# Reshaping a helical minibinder against a FlgN family protein

The target was a FlgN family protein from Spirochaetota: MEQKISKEELDERVAILKKFRMLLEQQRKKFQEYLKVLESQENKIAEEDSDSLIAHSELEAQIVQGIGSLQKVIVPMQELYNKSGAAFYNPKEALPVSQIQDDLSKLQSQVLAQNEKNRSLLKVRMVQLKKQISDFRNPYRSLNSIYAQKSSSSGTRIQIEV

The starting design was a minibinder of 76 residues: KKKLKKKLKKLLKIFLELFKNLVKVLMIVLAIEERRKMIEGGDDSDEAEEVVEELKEEIMELVELVLEVMEELAEE

Folding the sequences together gives this model.
């Protein structure tokens, strides 16, 4: 009852391998672009230039969308690649696929490290931004502090007007 | 002063957008790593769940910060 290795089955496995390789090459390029964007982003967050950050954010969003879209196609192609045995029947052509997967793994580790760094930096800057807005919104906090000192010495809640 | 307040509000929105994109890629890479472990015969996904739970706490902290800032700005 065994379907064997016909020429059509071999051709199908080669096609799967070639398509999967092309998708991985595109994803490698996207992660390379993304890593460069993240390295630039680190500096731009510190500068607080709104116009520069808007342009940067739009560029980043396009790259992130590309990564996501490619990944949606790569997942089923990876499963097809594995189940078809394309690497087993075409070991010579599978070597470039394996190399690109290794490249992607290294890139993804670098992206994770830079991603965490940028998230930490953003959180710090957002806390600073909150303080700037809070201080601007409540300029009388310093006066309230003086009032609190005077209140504790006098023992009454006399309204000292701003 | 109004100009400065408007500038800070704009900057907050931009920082939120940057953070959202960072989270998107983080989740994609985590899913890639999880799928790789499954293919290699691993059946333990607790490491990915721990990272996701830590990220959830990080997001909730950010949401609280944004809500506080939005409340301050609403009192124009």
């Amino acid at each position: 009852m065994e379907q064997k290795i016909s020429k059509e089955e071999l051709d199908e496995r080669v096609a799967i391998l070639k398509k999967f390789r092309m998708l991985l090459e595109q994803q490698r390029k996207k992660f390379q672009e993304y890593l460069k964007v993240l390295e630039s982003q680190e500096n731009k967050i510190a500068e607080e230039d709104s116009d520069s950050l808007i342009a940067h954010s739009e560029l980043e969003a396009q790259i992130v969308q590309g990564i996501g879209s490619l990944q949606k196609v790569i997942v089923p192609m990876q499963e097809l690649y594995n189940k078809s045995g394309a690497a087993f029947y075409n070991p010579k052509e599978a070597l470039p696929v394996s190399q690109i997967q290794d490249d992607l793994s290294k890139l993804q580790s670098q992206v994770l490290a830079q991603n965490e760094k940028n998230r930490s930096l953003l959180k710090v800057r957002m806390v600073q931004l909150k303080k700037q807005i809070s201080d601007f919104r409540n300029p009388y906090r310093s006066l309230n502090s003086i009032y609190a000192q005077k209140s504790s010495s006098s023992g009454t809640r006399i309204q000292i007007e701003v | 002063k109004k100009k400065l307040k408007k500038k800070l509000k704009k900057l907050l929105k931009i920082f939120l957008e940057l953070f959202k994109n960072l989270v998107k890629v983080l989740m994609i890479v985590l899913a890639i790593e999880e799928r790789r472990k499954m293919i290699e015969g691993g059946d333990d996904s607790d490491e990915a769940e721990e990272v996701v739970e830590e990220l959830k706490e990080e997001i909730m902290e950010l949401v609280e910060l944004v809500l506080e800032v939005m409340e301050e700005l609403a009192e124009e």

The site ran along the target's helices. The binder's first helix lay against hydrophobic target residues such as Ile54, Val64, Leu122, Met126 and Ile133, while its second offered glutamates to target Arg119, Lys123 and Lys130. All structures and binding effects described here came from computation, and none was measured in a laboratory.

Each round applied several swaps together to the best design so far, called the current lead, so no swap was tested alone.

## Round 1: Leu for Lys24, Ile for Leu55, Lys for Glu58

With leucine in place of Lys24, isoleucine in place of Leu55 and lysine in place of Glu58, predicted binding held about steady. On the binder's second helix, Glu58 had formed salt bridges with target Arg119 and Lys123. Lysine faced the like charge of Arg119 but paired with target Glu116, which may have compensated. Binder Leu24 only grazed the target, and Ile55 made no lasting contact. The starting design remained the lead.

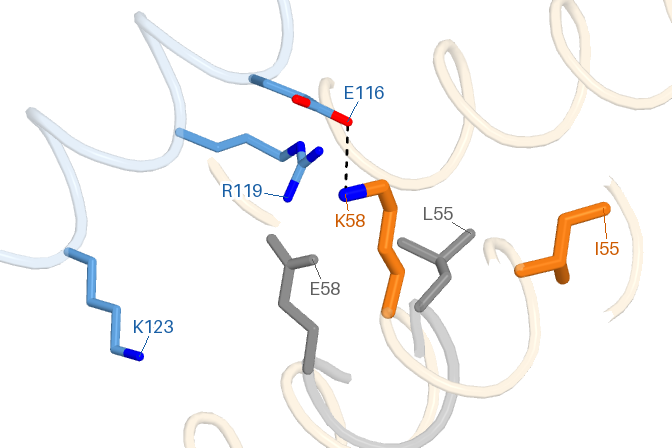
Binder swaps Glu58 to lysine and Leu55 to isoleucine near target Glu116, Arg119 and Lys123, with old side chains gray, new ones orange and target residues blue. Here and below, any dashes link polar atoms that lie close in one sampled model; the description keeps to bonds found in a majority of the models.

## Round 2: Met for Leu8, Ile for Leu22, Arg for Glu75

Methionine in place of Leu8, isoleucine in place of Leu22 and arginine in place of Glu75 were expected to lower affinity. Binder Met8 added contact with target Gln132, but Ile22 lost leucine's packing against target Asn118. Near the binder's end, Arg75 gave up a hydrogen bond to the backbone of target Arg137 and brought a positive charge beside it, a plausible source of repulsion. The swaps were dropped.

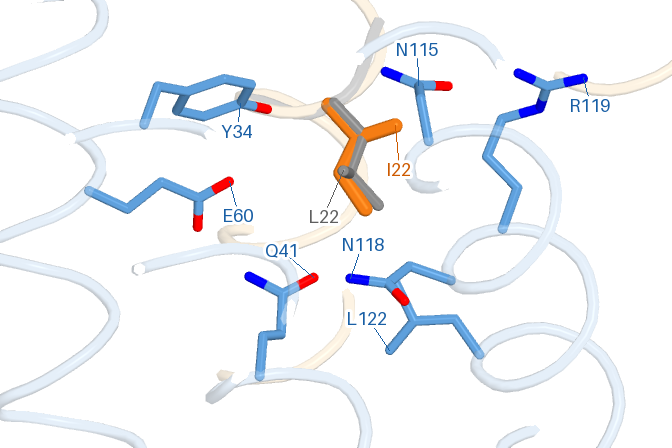
Isoleucine in place of binder Leu22, near target Asn115, Asn118 and Arg119.

## Round 3: Arg for Leu18, Phe for Val25, Lys for Met38

Provided the binder carried arginine in place of Leu18, phenylalanine in place of Val25 and lysine in place of Met38, its modelled hold tightened. Leu18 had rested on target Ser57 and Leu122. Arginine, long and tipped with hydrogen bond donors, bonded to target Gln41 and Asn115 and formed a salt bridge with Glu60.

Farther along the first helix, Phe25 kept valine's contacts with target Tyr34 and Val64 and also reached Phe31, Ile67, Val111 and Leu112, apparently filling a hydrophobic pocket. Position 38 stayed clear of the target. Either of the other swaps could have driven the gain, and all three entered the new lead.

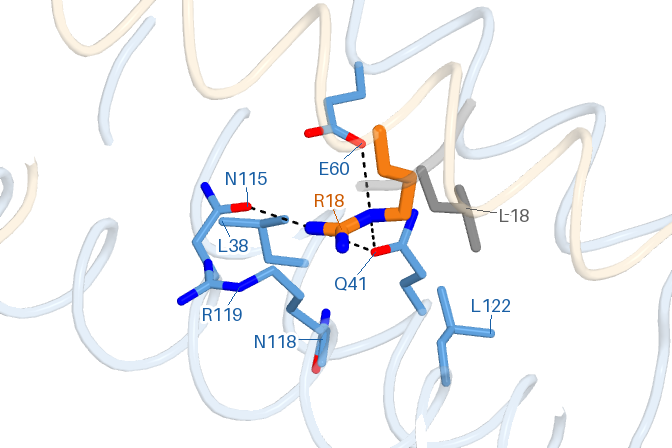
Arginine in place of binder Leu18, among target Gln41, Glu60, Asn115 and Leu122.

## Round 4: Thr for Glu33, Trp for Leu55, Asp for Glu61

Threonine in place of Glu33, tryptophan in place of Leu55 and aspartate in place of Glu61 left the computed hold looser than the current lead's. Trp55 settled against target Arg119, and Asp61 made no stable contact. The shorter Thr33 lost a hydrogen bond to target Gln108, while binder Glu47 lost its bonds to Gln108 and Ser109. Those polar losses may have outweighed the added packing, and the lead stood.

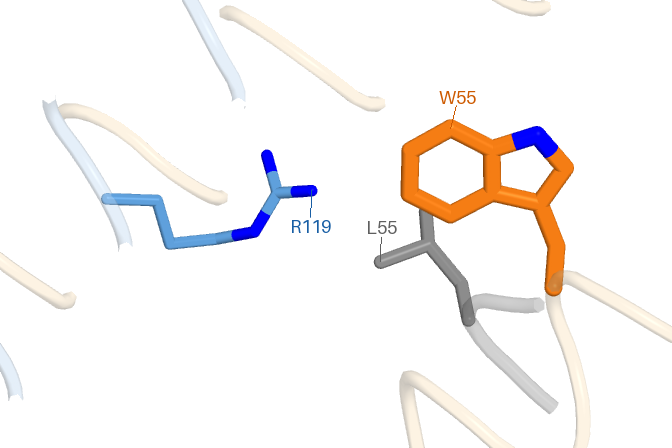
Tryptophan in place of binder Leu55, beside target Arg119.

## Round 5: Tyr for Ile28, Ala48 and Val69

Under tyrosine in place of each of Ile28, Ala48 and Val69, predicted affinity fell sharply. Tyr28 traded contact with target Gln71 for Val64, Tyr69 lay on target Met126 and Lys130, and Tyr48 found no partner. Binder Glu33 and Glu47 lost their hydrogen bonds to target Gln108, and Glu47 its bond to Ser109, suggesting that the bulky rings disturbed the fit. None was kept.

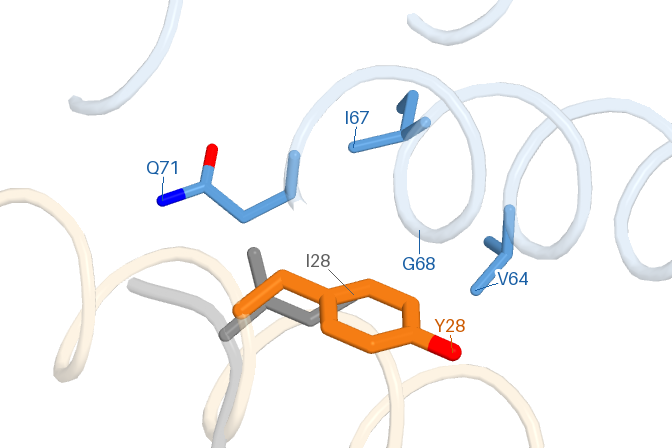
Tyrosine in place of binder Ile28, near target Val64, Ile67, Gly68 and Gln71.

## Round 6: Leu for Arg35, Gln for Glu47 and Leu55

The variant with leucine in place of Arg35 and glutamine in place of both Glu47 and Leu55 was a weaker predicted binder than the current lead. Leu35 kept contact with target Val75 and added Gln78, while Gln55 remained peripheral. Gln47, however, lost glutamate's hydrogen bonds to target Gln108 and Ser109 and its packing on Leu112. A neutral amide is a poorer acceptor than a carboxylate, which may explain the loss. The lead was unchanged.

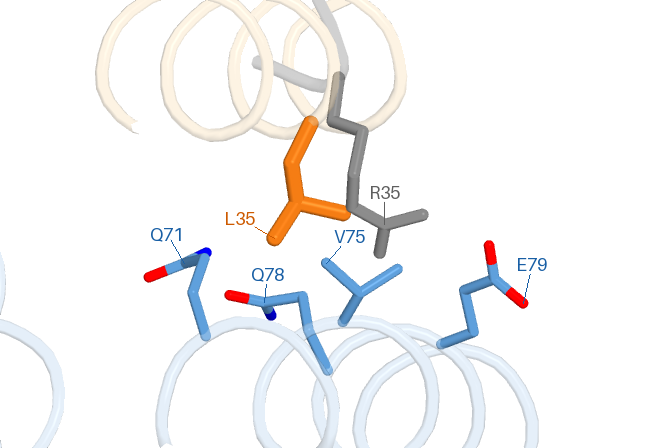
Leucine in place of binder Arg35, near target Val75, Gln78 and Glu79.

## Round 7: Met for Leu22, Ser for Ile32, Phe for Glu68

With methionine in place of Leu22, serine in place of Ile32 and phenylalanine in place of Glu68, modelled binding weakened greatly. Met22 still touched target Asn115, and Ser32 exchanged packing on target Gln71 for a hydrogen bond. Phe68 lay against target Lys130 but could not reproduce glutamate's salt bridge. The hydrogen bonds to target Gln108 and Ser109 also vanished, so the cost probably had several sources. The variant was set aside.

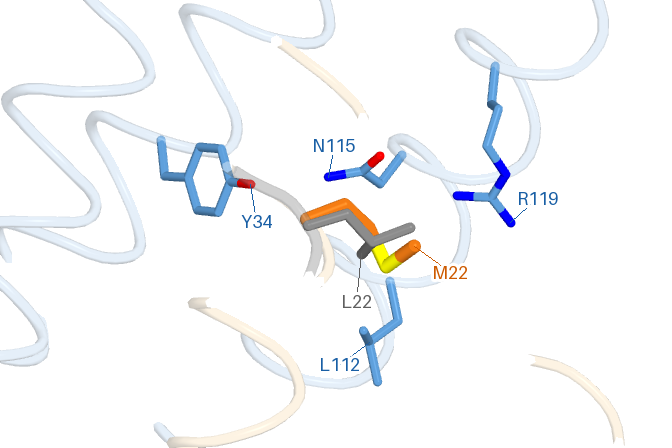
Methionine in place of binder Leu22, near target Tyr34, Leu112, Asn115 and Arg119.

## Round 8: Glu for Lys7, Val for Ile14, Ser for Asn21

Glutamate in place of Lys7, valine in place of Ile14 and serine in place of Asn21 were expected to raise affinity. Glu7 exchanged a salt bridge with target Glu48 for a hydrogen bond to Ser50 and packing on Leu129. Val14, though smaller, kept target Leu53 and Ile54 and added Leu122. Ser21 stayed against target Glu60 but gave up contact with Ala61 and a bond to the backbone of Ser57. Smaller side chains may have let the first helix seat better. This design became the current lead.

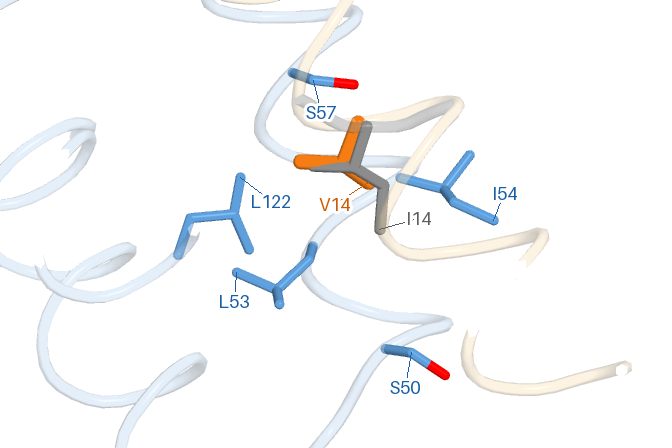
Valine in place of binder Ile14, near target Leu53, Ile54 and Leu122.

## Round 9: Gln for Lys24, Ser for Ala31, Lys for Leu65

Once glutamine stood in place of Lys24, serine in place of Ala31 and lysine in place of Leu65, the predicted hold loosened markedly. Gln24 and Ser31 only skimmed the target. Leu65 had packed against target Lys123, Met126 and Val127, whereas lysine lost that packing and put a like charge near Lys123. This seemed the likeliest cause, and the lead was retained.

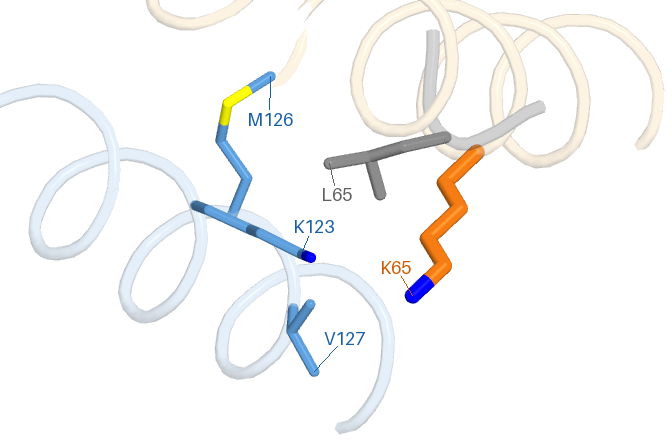
Lysine in place of binder Leu65, near target Lys123, Met126 and Val127.

## Round 10: Arg for Lys1, Ala for Glu7, Asn for Phe15

Arginine in place of Lys1, alanine in place of Glu7 and asparagine in place of Phe15 left the modelled hold far looser. The binder adopted a different pose, with Arg1 off target Phe136 and Ala7 stripped of glutamate's contacts. Phe15 had covered target Leu122, Lys123 and Met126, but Asn15 ended up against Phe136. Replacing the ring with a small polar group may have removed an anchor. The swaps were discarded.

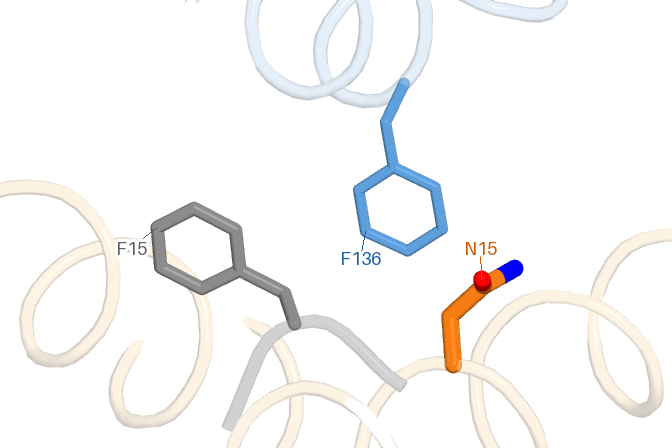
Asparagine in place of binder Phe15, with target Phe136 and the old binder laid onto the new pose.

## Round 11: Ala for Phe15, Phe for Ser21, Ala for Val69

Under alanine in place of Phe15, phenylalanine in place of Ser21 and alanine in place of Val69, computed affinity dropped steeply. Ala15 scarcely reached target Leu122, and Ala69 lost a marginal contact with target Lys130. Phe21 spread across target Glu60, Ala61 and Val64, but that apparently could not replace the ring at position 15. The lead stayed.

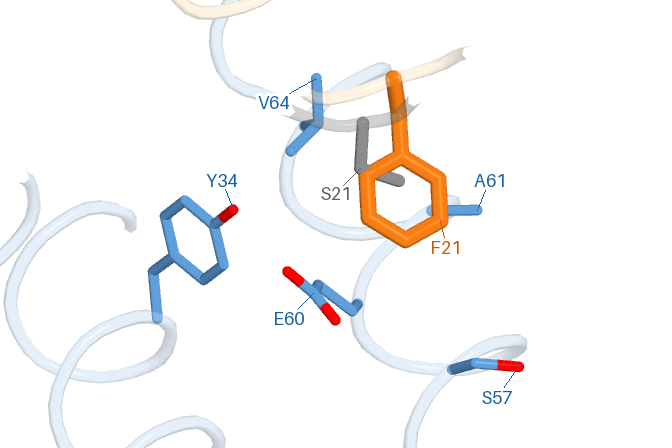
Phenylalanine in place of binder Ser21, near target Glu60, Ala61 and Val64.

## Round 12: Lys for Arg18, Tyr for Leu22, Lys for Arg35

The variant with lysine in place of both Arg18 and Arg35 and tyrosine in place of Leu22 was predicted to bind more weakly than the current lead. Lys18 preserved arginine's polar partners, Tyr22 added packing on target Arg119, and Lys35 gained a salt bridge with target Glu79. These contacts did not explain the decline, although binder Glu47 did lose target Ser109. Nothing was carried forward.

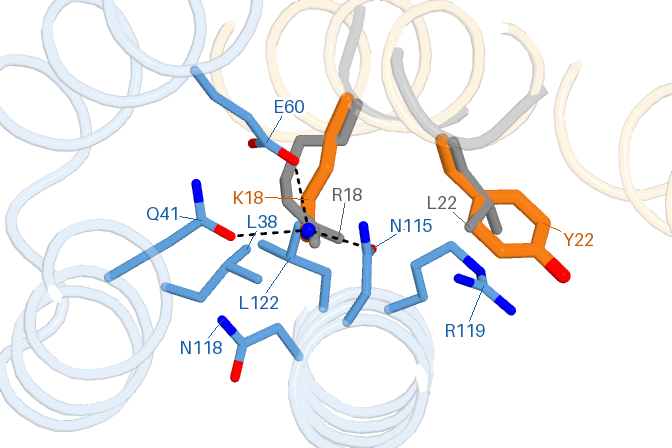
Lysine in place of binder Arg18 and tyrosine in place of Leu22, near target Gln41, Glu60, Asn115 and Arg119.

## Round 13: Asn for Lys1, Met for Arg18, Ile for Ala48

With asparagine in place of Lys1, methionine in place of Arg18 and isoleucine in place of Ala48, predicted binding weakened. Asn1 slackened the contact with target Phe136, and Ile48 remained marginal. Met18 packed against target Gln41, Asn118 and Arg119 but formed neither arginine's hydrogen bonds nor its salt bridge, suggesting that length alone did not satisfy this polar pocket. The lead was kept.

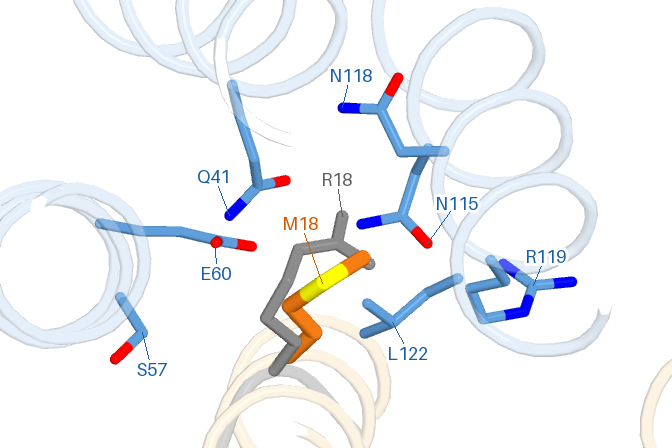
Methionine in place of binder Arg18, among target Gln41, Glu60, Asn118 and Arg119.

## Round 14: Ala for Phe15, Lys for Glu17, Ile for Val29

Alanine in place of Phe15, lysine in place of Glu17 and isoleucine in place of Val29 were expected to reduce affinity. Lys17 kept target Ser57 and added the target's Glu58, while Ile29 still lay on target Gln108. Ala15 held only target Met126, again pointing to the missing ring, although the decline was milder than in round 11. The swaps were not adopted.

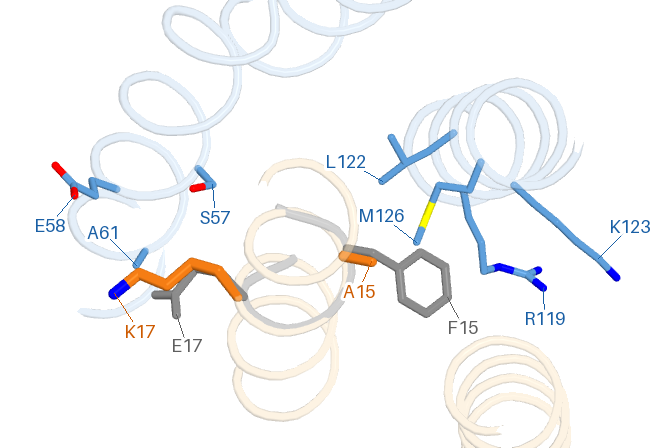
Alanine in place of binder Phe15 and lysine in place of Glu17, near target Ser57, Glu58, Leu122 and Met126.

## Round 15: Val for Ser21, Trp for Glu61, Ile for Glu68

Given valine in place of Ser21, tryptophan in place of Glu61 and isoleucine in place of Glu68, the computed hold loosened. Val21 added target Ala61 and Val64, and Trp61 reached target Lys123. Ile68, like phenylalanine earlier, touched target Lys130 without pairing with its charge. The extra hydrophobic contact seemingly failed to repay the lost salt bridge, and the lead stood.

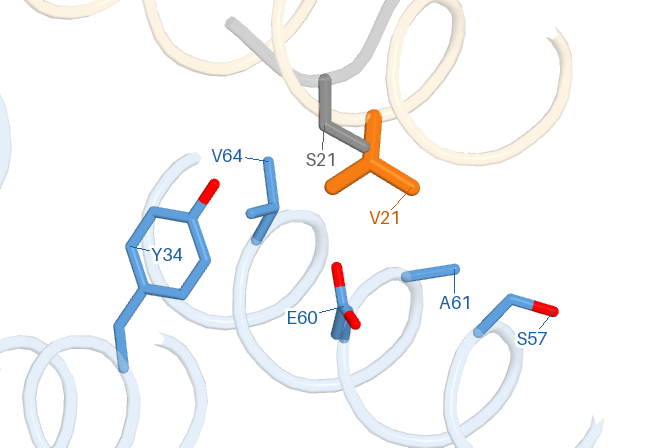
Valine in place of binder Ser21, near target Glu60, Ala61 and Val64.

## Round 16: Tyr for Lys10 and Val51, Ser for Leu65

Tyrosine in place of both Lys10 and Val51, with serine in place of Leu65, left the predicted hold looser. Tyr10 kept target Ser50 and Ile54 but forfeited the salt bridge to Asp51. Tyr51 traded packing on target Leu112 for a hydrogen bond to Gln108, and Ser65 traded leucine's packing for a bond to target Arg119. The new bonds were probably poor compensation. The lead did not change.

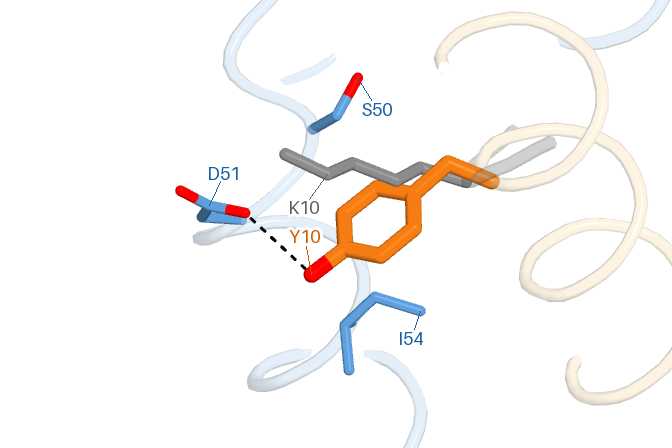
Tyrosine in place of binder Lys10, near target Ser50, Asp51 and Ile54.

## Round 17: Tyr for Glu7, Ala for Leu8, Leu for Ile39

Under tyrosine in place of Glu7, alanine in place of Leu8 and leucine in place of Ile39, modelled affinity moved downward. Tyr7 packed on target Ser50 without glutamate's hydrogen bond, and position 39 still only brushed target Asn82. Leu8 had spanned target Met126, Leu129, Lys130 and Ile133, whereas alanine reached only Leu129, probably leaving a gap. The variant was dropped.

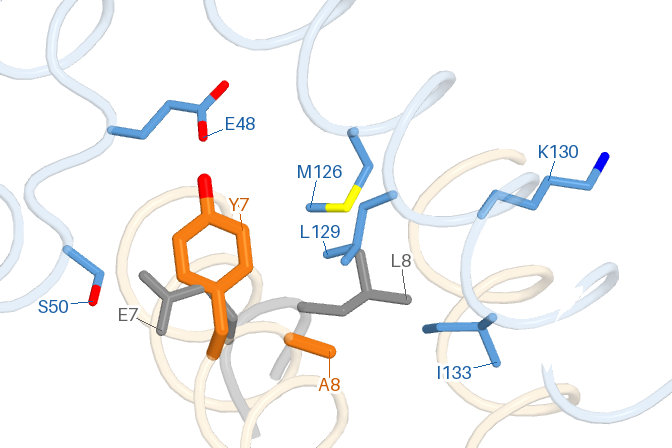
Alanine in place of binder Leu8 and tyrosine in place of Glu7, near target Ser50, Met126, Leu129 and Ile133.

## Round 18: Tyr for Phe15, Ser for Arg18, Gln for Glu58

The variant with tyrosine in place of Phe15, serine in place of Arg18 and glutamine in place of Glu58 was a far weaker predicted binder than the current lead. Tyr15 kept target Leu122 and Met126 but shifted from Lys123 to Arg119. Ser18 hydrogen bonded to target Glu60 and Asn115, yet lost Gln41 and the salt bridge. Gln58 replaced its salt bridges with a hydrogen bond to target Arg119. Since round 1 had tolerated a charge reversal at position 58, the other swaps were likelier causes. None was kept.

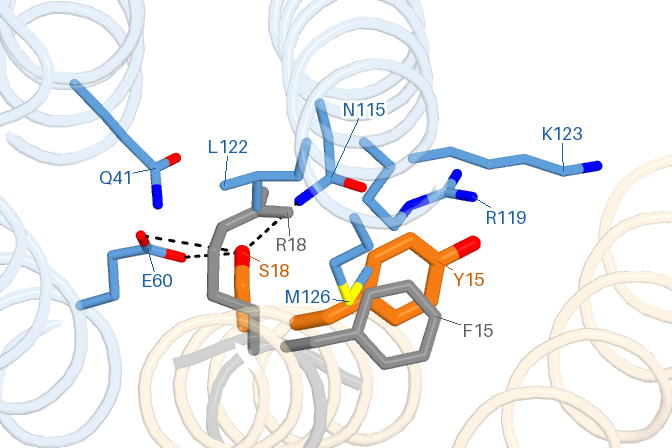
Serine in place of binder Arg18 and tyrosine in place of Phe15, near target Gln41, Glu60, Asn115, Leu122 and Met126.

## The final design

The best design overall came from round 8 and included the swaps of round 3, giving the binder Glu7, Val14, Arg18, Ser21, Phe25 and Lys38. It was predicted to bind far better than the starting design, and its interface was modelled with confidence.

Its sequence was: KKKLKKELKKLLKVFLERFKSLVKFLMIVLAIEERRKKIEGGDDSDEAEEVVEELKEEIMELVELVLEVMEELAEE

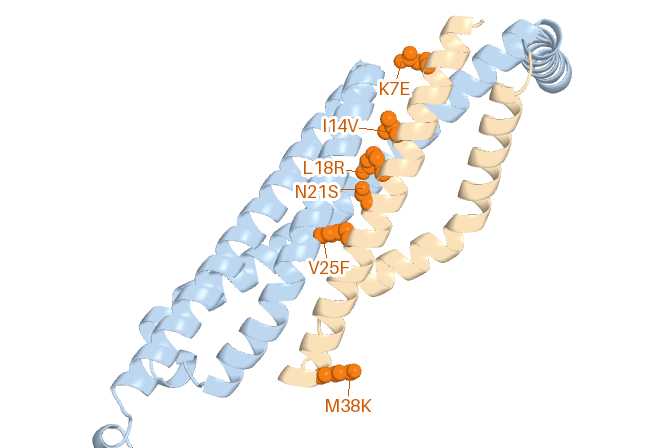
The whole final complex, with the target pale blue, the binder pale orange and side chains that differ from the start as orange spheres.

## What the target wanted from a binder

The predictions favored a first helix with hydrophobic anchors: Leu8 against target Leu129 and Ile133, Phe15 over Leu122 and Met126, and Phe25 in the pocket around Phe31, Tyr34 and Val111. Between the rings they favored arginine at binder position 18, facing target Gln41, Glu60 and Asn115, with compact Val14 and Ser21 nearby and leucine at position 22.

On the binder's second helix, they favored Leu65 against target Met126 and Val127, Glu47 bonded to Gln108 and Ser109, and Glu68 paired with Lys130. Binder Glu7, Lys10 and Glu33 supplied further polar contacts, to target Ser50, Asp51 and Gln108 respectively.

The predictions disfavored designs that shrank the anchors, put positive charge at binder positions 65 or 75, or traded the salt bridges at positions 10, 18 and 68 for packing. Added bulk at the margins often made new contacts without improving predicted binding. Because the swaps always came in groups, each of these preferences remained an inference.